# Mutating a nanobody against a Nitrosopumilus output domain-containing protein

The target is a Nitrosopumilus output domain-containing protein from Candidatus Marsarchaeota.

Target sequence (possibly a single domain): MTLFRMCGNNFERRFSKLFEACVKETFEIFGVAGSVLIKESERLIGLSLEEWWKNPFKMKEAFLTTFGFSGKHLIRLILENLEKRLDPSDPAHKEFLKVVNELRELL

Starting nanobody, numbered sequentially along the chain: QVQLQESGGGLVQAGGSLRLSCAASGSTFSPIVAGWYRQAPGKQRELVAAIVNERFLIYANSVKGRFTISRDNAANTVYLQMNSLKPEDTAVYYCNVVVLSDDFEFNQYWGQGTQVTVSS

Backbone model:
Amino acid sequence: MTLFRMCGNNFERRFSKLFEACVKETFEIFGVAGSVLIKESERLIGLSLEEWWKNPFKMKEAFLTTFGFSGKHLIRLILENLEKRLDPSDPAHKEFLKVVNELRELL
Amino acid sequence: QVQLQESGGGLVQAGGSLRLSCAASGSTFSPIVAGWYRQAPGKQRELVAAIVNERFLIYANSVKGRFTISRDNAANTVYLQMNSLKPEDTAVYYCNVVVLSDDFEFNQYWGQGTQVTVSS
Repeated sequence: MTLFRMCGNNFERRFSKLFEACVKETFEIFGVAGSVLIKESERLIGLSLEEWWKNPFKMKEAFLTTFGFSGKHLIRLILENLEKRLDPSDPAHKEFLKVVNELRELL
Repeated sequence: QVQLQESGGGLVQAGGSLRLSCAASGSTFSPIVAGWYRQAPGKQRELVAAIVNERFLIYANSVKGRFTISRDNAANTVYLQMNSLKPEDTAVYYCNVVVLSDDFEFNQYWGQGTQVTVSS
């Protein structure tokens, strides 16, 4: 029995943490303004940052409202950063990659 | 490539005003975020003000009510109006922009800085 399975047995919880980390990393391109923009996006989407992936249509709408045309490319960069953190030879990461691919189609 | 040049710095008495300008040259200028940072000797560079997608204005608490950021897209210029200046505002002020390139990559550019010195 591993401590990982005792504490982190939820696929959604683990993906949400990965997603949150990638969004924060991506928004560092805006420096201090990044945290303000994340807060505004949370208000528009109606979800906390780690859960945005659960409503891709609201996330897309919020990013287009906040960033205009550049919002589409910011979303692309988030998805690229998610993909970079994943090893396609790892079975658990293969399941995460399926979510990333689904998000790419919806976003 | 975007090149940024700050101007408008100088020496001013406490209580005075200055207007900084950040003129962009080179490629098409359409920043997603434009802002002003400052750095005093021996300190880290800190955000002073930013304007995001012409909709959101961000100000450091220490400058709220005294400084105003604005931009003129036709002139490819970002401004910082600084009123009621204090000696603690003394620093090198840097312009910063984040733009989306023709290759759809996010690029950050910095100016060379302009000195602001506020005497008591």

All structures and binding effects here are computed predictions rather than measurements.

## Step 1

Problem: Does p.Phe106Val in CDR3 strengthen the nanobody's predicted hold on the target?

Solution: No, predicted binding gets much weaker. Phe106 rests against target Ile29, His73, Leu74 and Leu77, whereas valine reaches only Ile29. Binder Phe104 also loses its backbone hydrogen bond to target Arg76. Despite new contacts elsewhere, valine seems too short for this largely hydrophobic patch.

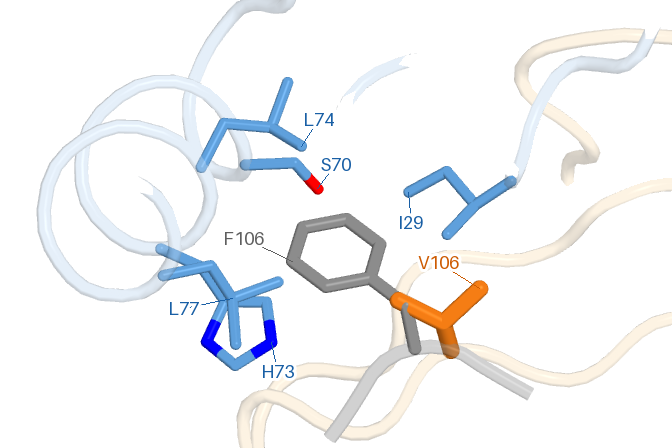
Position 106 before (gray) and after (orange) p.Phe106Val, with target Ile29, Ser70, His73, Leu74 and Leu77 in blue. Dashes in these pictures mark polar contacts in a single prediction; a bond that most other predictions lack is treated as absent in the text.

## Step 2

Problem: Is modelled binding increased, decreased or unchanged by p.Phe106Tyr?

Solution: Decreased. Tyrosine forms hydrogen bonds to the target backbone at Ser70 and Leu74 but gives up His73, and binder Phe104 again loses its bond to target Arg76. The new bonds may not repay the cost of burying a hydroxyl.

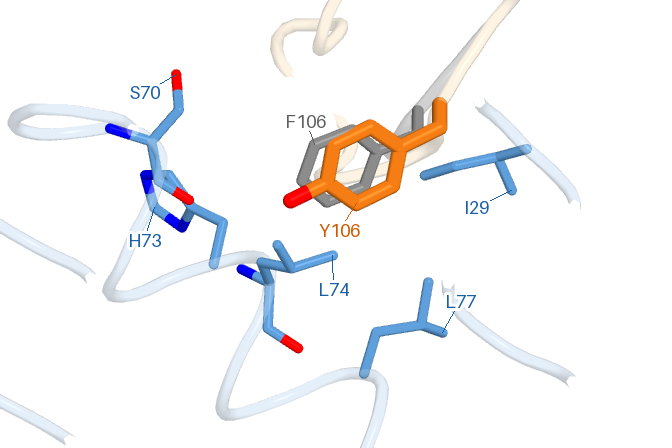
Mutation p.Phe106Tyr beside target Ile29, Ser70, His73, Leu74 and Leu77.

## Step 3

Problem: In your opinion, does p.Val33Ser in CDR1 push predicted affinity up or down?

Solution: Neither direction, it seems. Small, polar serine still touches target Phe30, suggesting that valine contributes little there. The starting design remains the current lead.

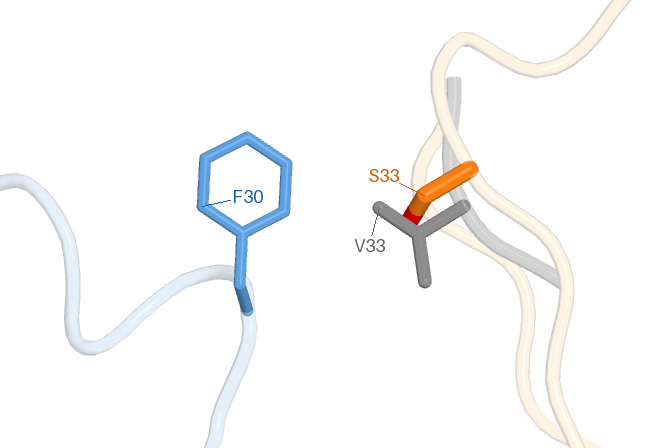
Mutation p.Val33Ser beside target Phe30.

## Step 4

Problem: Relative to the current lead, is p.Val33Leu predicted to give a tighter or a looser binder?

Solution: Tighter, and Leu33 is carried forward. It keeps the contact with target Phe30, while binder Ile32 picks up target Phe67. The longer hydrophobic side chain plausibly fits more snugly against the Phe30 ring.

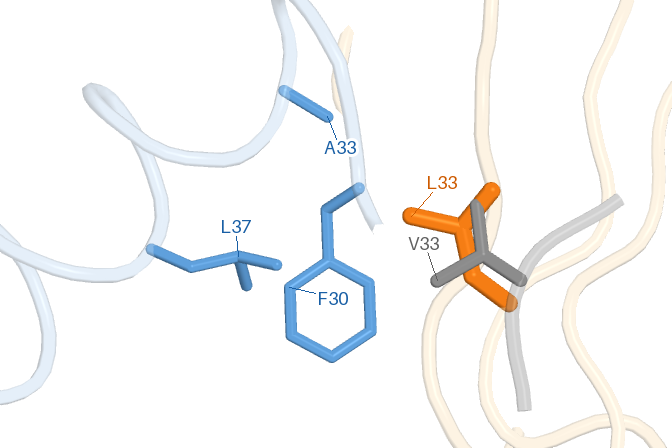
Mutation p.Val33Leu with target Phe30, Ala33 and Leu37.

## Step 5

Problem: Does p.Ile32Phe/p.Phe104Tyr, spanning CDR1 and CDR3, strengthen computed binding?

Solution: No, it gets weaker. Phe32 retains target Phe30, Phe67 and Ser70 but loses Leu74, which isoleucine reaches in the current lead. Tyr104 preserves the contact with target His73 and the backbone bond to Arg76. A ring may be too bulky at position 32, although this pair alone cannot assign blame.

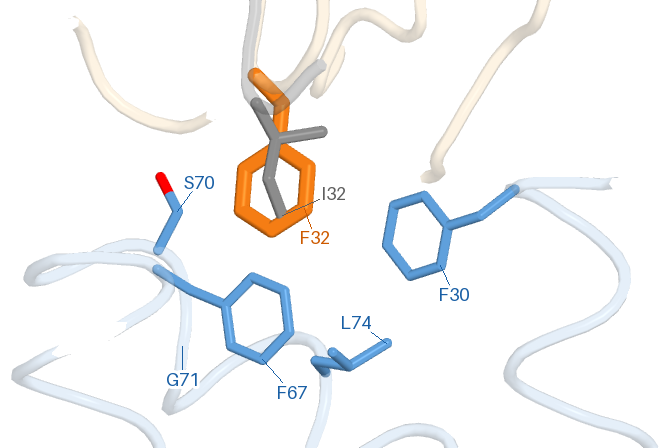
Mutation p.Ile32Phe with target Phe30, Phe67, Ser70, Gly71 and Leu74.

## Step 6

Problem: How would you classify predicted binding after p.Pro31Ile/p.Gln108Lys: increased, decreased or unchanged?

Solution: Increased, so both mutations join Leu33 in the current lead. In CDR3, Gln108 only grazes target Ile29, whereas lysine lies against it and donates a hydrogen bond to its backbone. Position 31 in CDR1 makes no lasting contact either way, but replacing proline could relax the loop. Either mutation may be responsible.

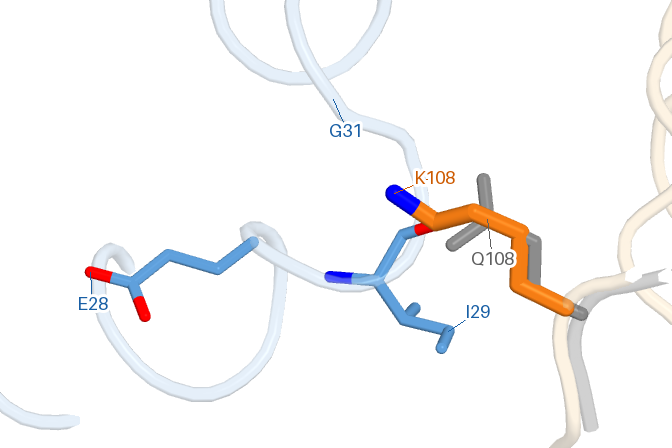
Mutation p.Gln108Lys near target Glu28, Ile29 and Gly31.

## Step 7

Problem: Would you expect p.Ile32Tyr to move modelled affinity up or down?

Solution: Down, by a large margin. Isoleucine here touches only target Ser70. Tyrosine adds target Phe30, Phe67 and Leu74, plus hydrogen bonds to the backbone of Phe67, Ser70 and Gly71. However, binder Leu100 loses target Ser70, so the large ring may gain its contacts by disturbing the surrounding fit.

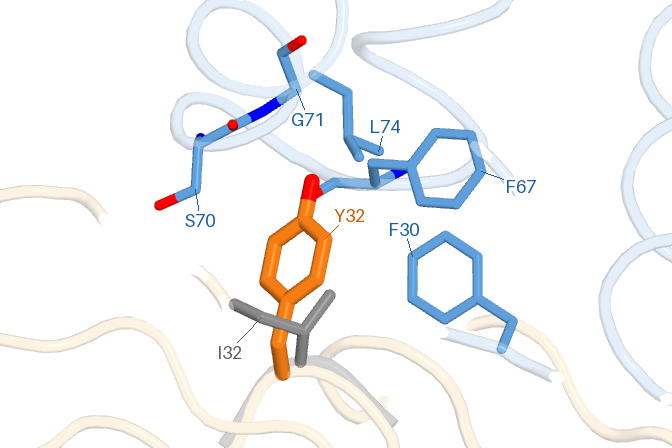
Mutation p.Ile32Tyr with target Phe30, Phe67, Ser70, Gly71 and Leu74.

## Step 8

Problem: With p.Phe104Tyr alone, is predicted binding tighter or looser than the current lead's?

Solution: Neither; it is about the same. Both rings meet target His73, and the bond to target Arg76 comes from the binder's backbone. This points to Phe32 as the likelier cause of the loss in step 5, though the lead has since changed.

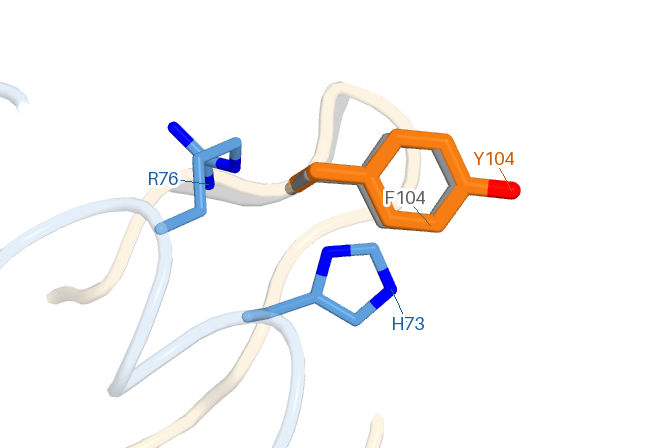
Mutation p.Phe104Tyr beside target His73 and Arg76.

## Step 9

Problem: Does p.Phe104Ala/p.Phe106Leu strengthen the modelled grip on the target?

Solution: No, it stays roughly where it was, and neither mutation is kept. Ala104 loses target His73 but maintains the backbone bond to Arg76. Leu106 trades target His73 and Leu74 for Ile29 and Leu77, and binder Leu100 leaves target Ser70. Unless opposing effects cancel, the ring at 104 looks dispensable, and leucine seems long enough at 106 where valine is not.

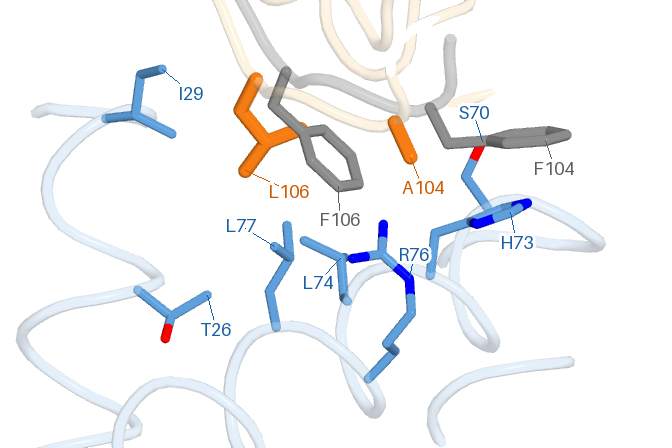
Mutations p.Phe104Ala/p.Phe106Leu with target Thr26, Ile29, Ser70, His73, Leu74, Arg76 and Leu77.

## Step 10

Problem: Does p.Ile32Leu/p.Phe106Trp leave computed binding increased, decreased or unchanged?

Solution: Greatly decreased. Leu32 exchanges target Ser70 for Phe30 and Phe67, while Trp106 adds target Ile29 and Phe30 to His73 and Leu74. Binder Leu100 loses target Ser70, and the backbone bond from binder Phe104 to target Arg76 disappears. Crowding around target Phe30 is plausible, but the mutations' effects cannot be separated.

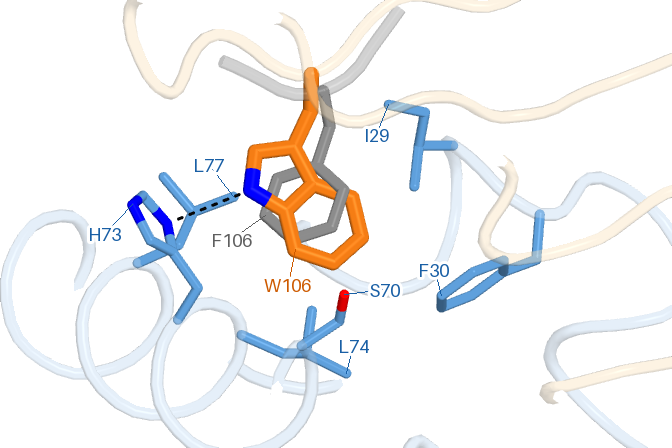
Mutation p.Phe106Trp with target Ile29, Phe30, Ser70, His73, Leu74 and Leu77.

## Step 11

Problem: Which way do you think p.Ser30Ile in CDR1 pushes predicted affinity?

Solution: Neither way appreciably, so Ser30 stays. Serine has no stable partner, while isoleucine reaches target Phe69. That hydrophobic contact may be too peripheral to matter.

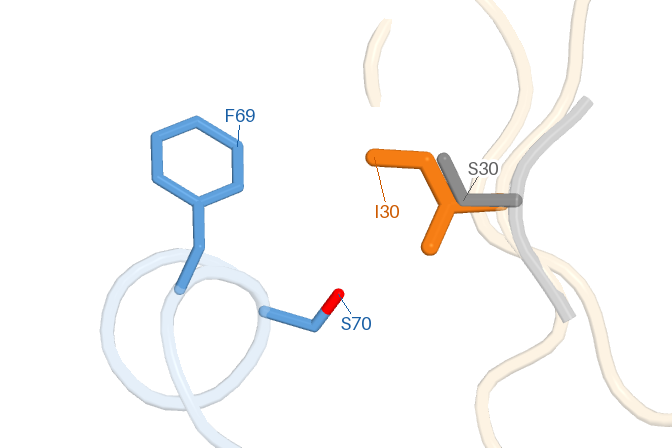
Mutation p.Ser30Ile near target Phe69 and Ser70.

## Step 12

Problem: Compared with the current lead, is the p.Glu105Arg variant expected to be a tighter or a looser binder?

Solution: Neither, and Glu105 stays. This CDR3 position makes no consistent target contact with either side chain, which probably explains why reversing its charge matters so little.

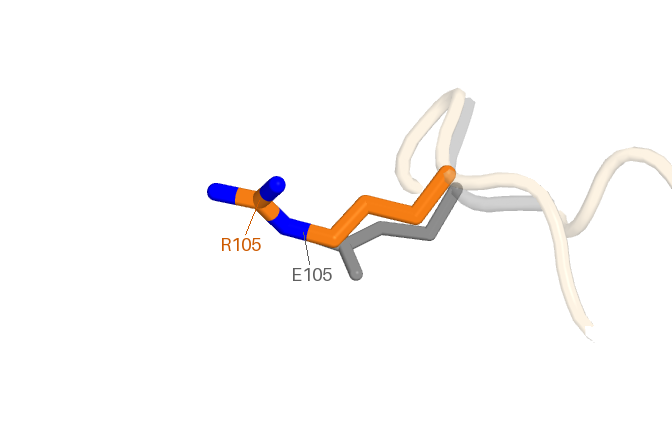
Mutation p.Glu105Arg, with no target residue near enough to draw.

## Step 13

Problem: Does p.Leu33Ile strengthen predicted binding?

Solution: No, it gets weaker. Both isomers touch target Phe30, so the contacts do not explain the difference. Isoleucine, like valine, branches next to the backbone and may present its bulk less favorably.

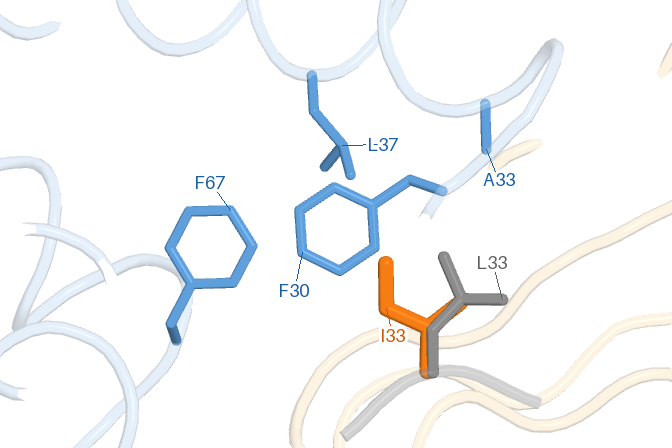
Mutation p.Leu33Ile with target Phe30, Ala33, Leu37 and Phe67.

## Step 14

Problem: Would you class modelled binding after p.Leu33Phe as increased, decreased or unchanged?

Solution: Essentially unchanged, so Leu33 stays. Phenylalanine keeps target Phe30 and adds Ala33, while binder Phe106 gains target Ile29. Leucine and phenylalanine both carry hydrophobic bulk farther from the backbone, which may be what this site rewards.

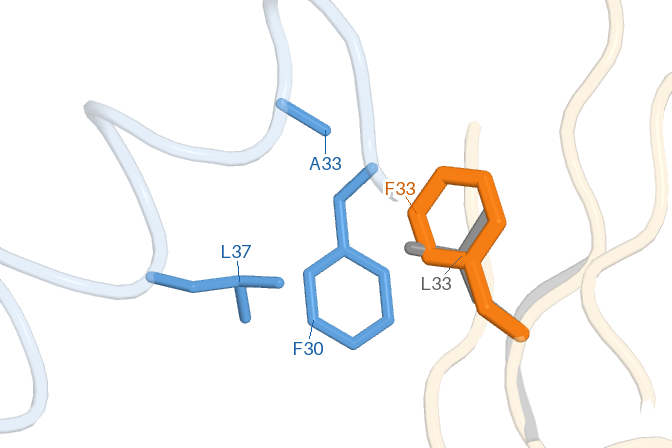
Mutation p.Leu33Phe with target Phe30, Ala33 and Leu37.

## Step 15

Problem: In your view, does p.Ile32Val send computed affinity up or down?

Solution: Up, and Val32 enters the current lead. Isoleucine touches only target Ser70, while the smaller valine also meets target Phe30. Given the losses in variants with larger residues here, a compact side chain may let CDR1 settle better against the target's helices.

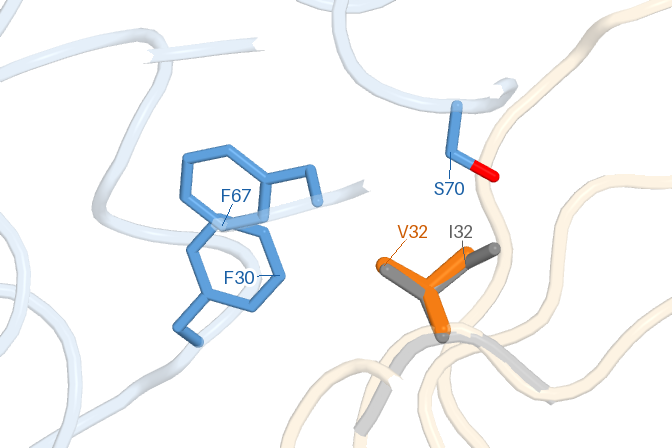
Mutation p.Ile32Val with target Phe30, Phe67 and Ser70.

## Step 16

Problem: Against the current lead, does p.Asn107Phe in CDR3 make predicted binding tighter or looser?

Solution: Neither, so Asn107 stays. Asparagine has no persistent contact, and phenylalanine merely brushes target Ile29, probably burying too little surface to help.

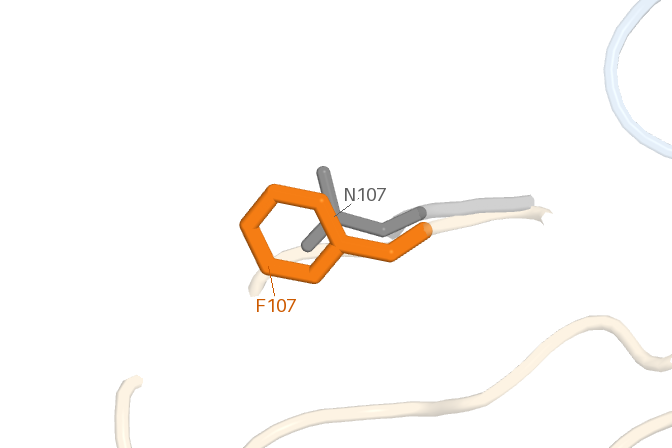
Mutation p.Asn107Phe, with no target residue near enough to draw.

## Step 17

Problem: With Val32 now in place, does p.Phe104Tyr strengthen modelled binding?

Solution: No, it stays about level, and Phe104 is retained. Either ring lies against target Phe69 and His73, with the backbone bond to Arg76 intact. The hydroxyl appears to add nothing.

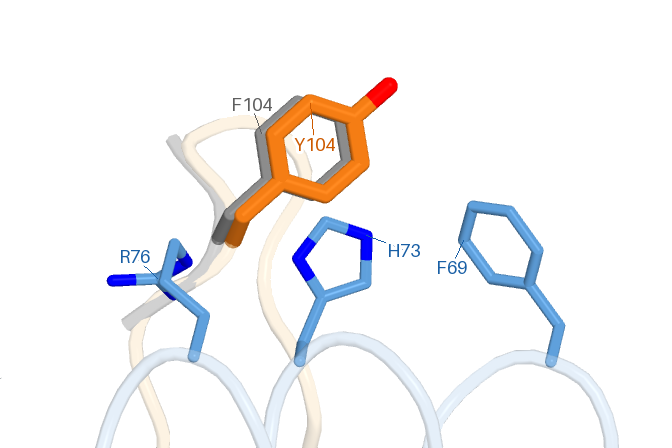
Mutation p.Phe104Tyr with target Phe69, His73 and Arg76.

## The resulting design

The best design carries p.Pro31Ile/p.Ile32Val/p.Val33Leu/p.Gln108Lys. It is predicted to bind far better than the starting nanobody, with a confidently modelled interface.

Final sequence: QVQLQESGGGLVQAGGSLRLSCAASGSTFSIVLAGWYRQAPGKQRELVAAIVNERFLIYANSVKGRFTISRDNAANTVYLQMNSLKPEDTAVYYCNVVVLSDDFEFNKYWGQGTQVTVSS

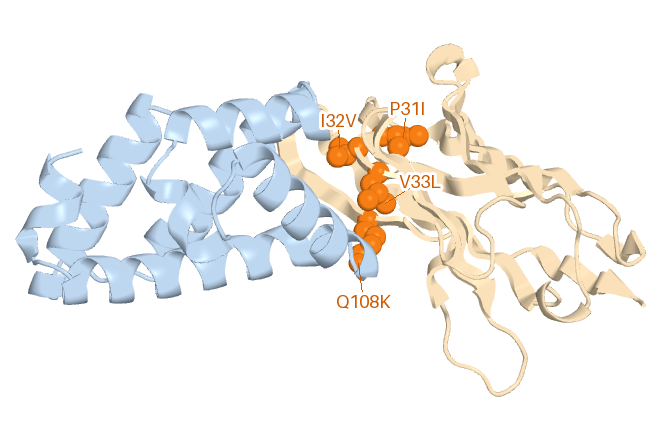
The final complex, with the target pale blue, the binder pale orange and the mutated side chains as orange spheres.

## What the predictions favor

The predictions favor well-fitted hydrophobic side chains against this helical surface. In CDR1, that means compact valine at 32, facing target Phe30 and Ser70, and leucine or phenylalanine at 33, facing target Phe30.

In CDR3, they favor phenylalanine at 106, against target Ser70, His73 and Leu74, with leucine tolerated alongside Ala104. Position 104 accepts several side chains, but every variant that loses its backbone bond to target Arg76 fares worse. Lys108, beside target Ile29, is favored together with Ile31.

Binder Val52, Asn53, Phe56 and Ile58 in CDR2 together cover target Val36, Leu37, Glu40, Thr66 and Phe67. Binder Val98 meets target Ile29 and Phe30, and binder Leu100 meets target Phe69, Ser70 and His73. Alternatives at these positions are untested.

The predictions argue against aromatic rings at binder position 32, valine, isoleucine or serine at 33, and valine, tyrosine or possibly tryptophan at 106. Extra contacts or hydrogen bonds alone do not ensure better predicted binding.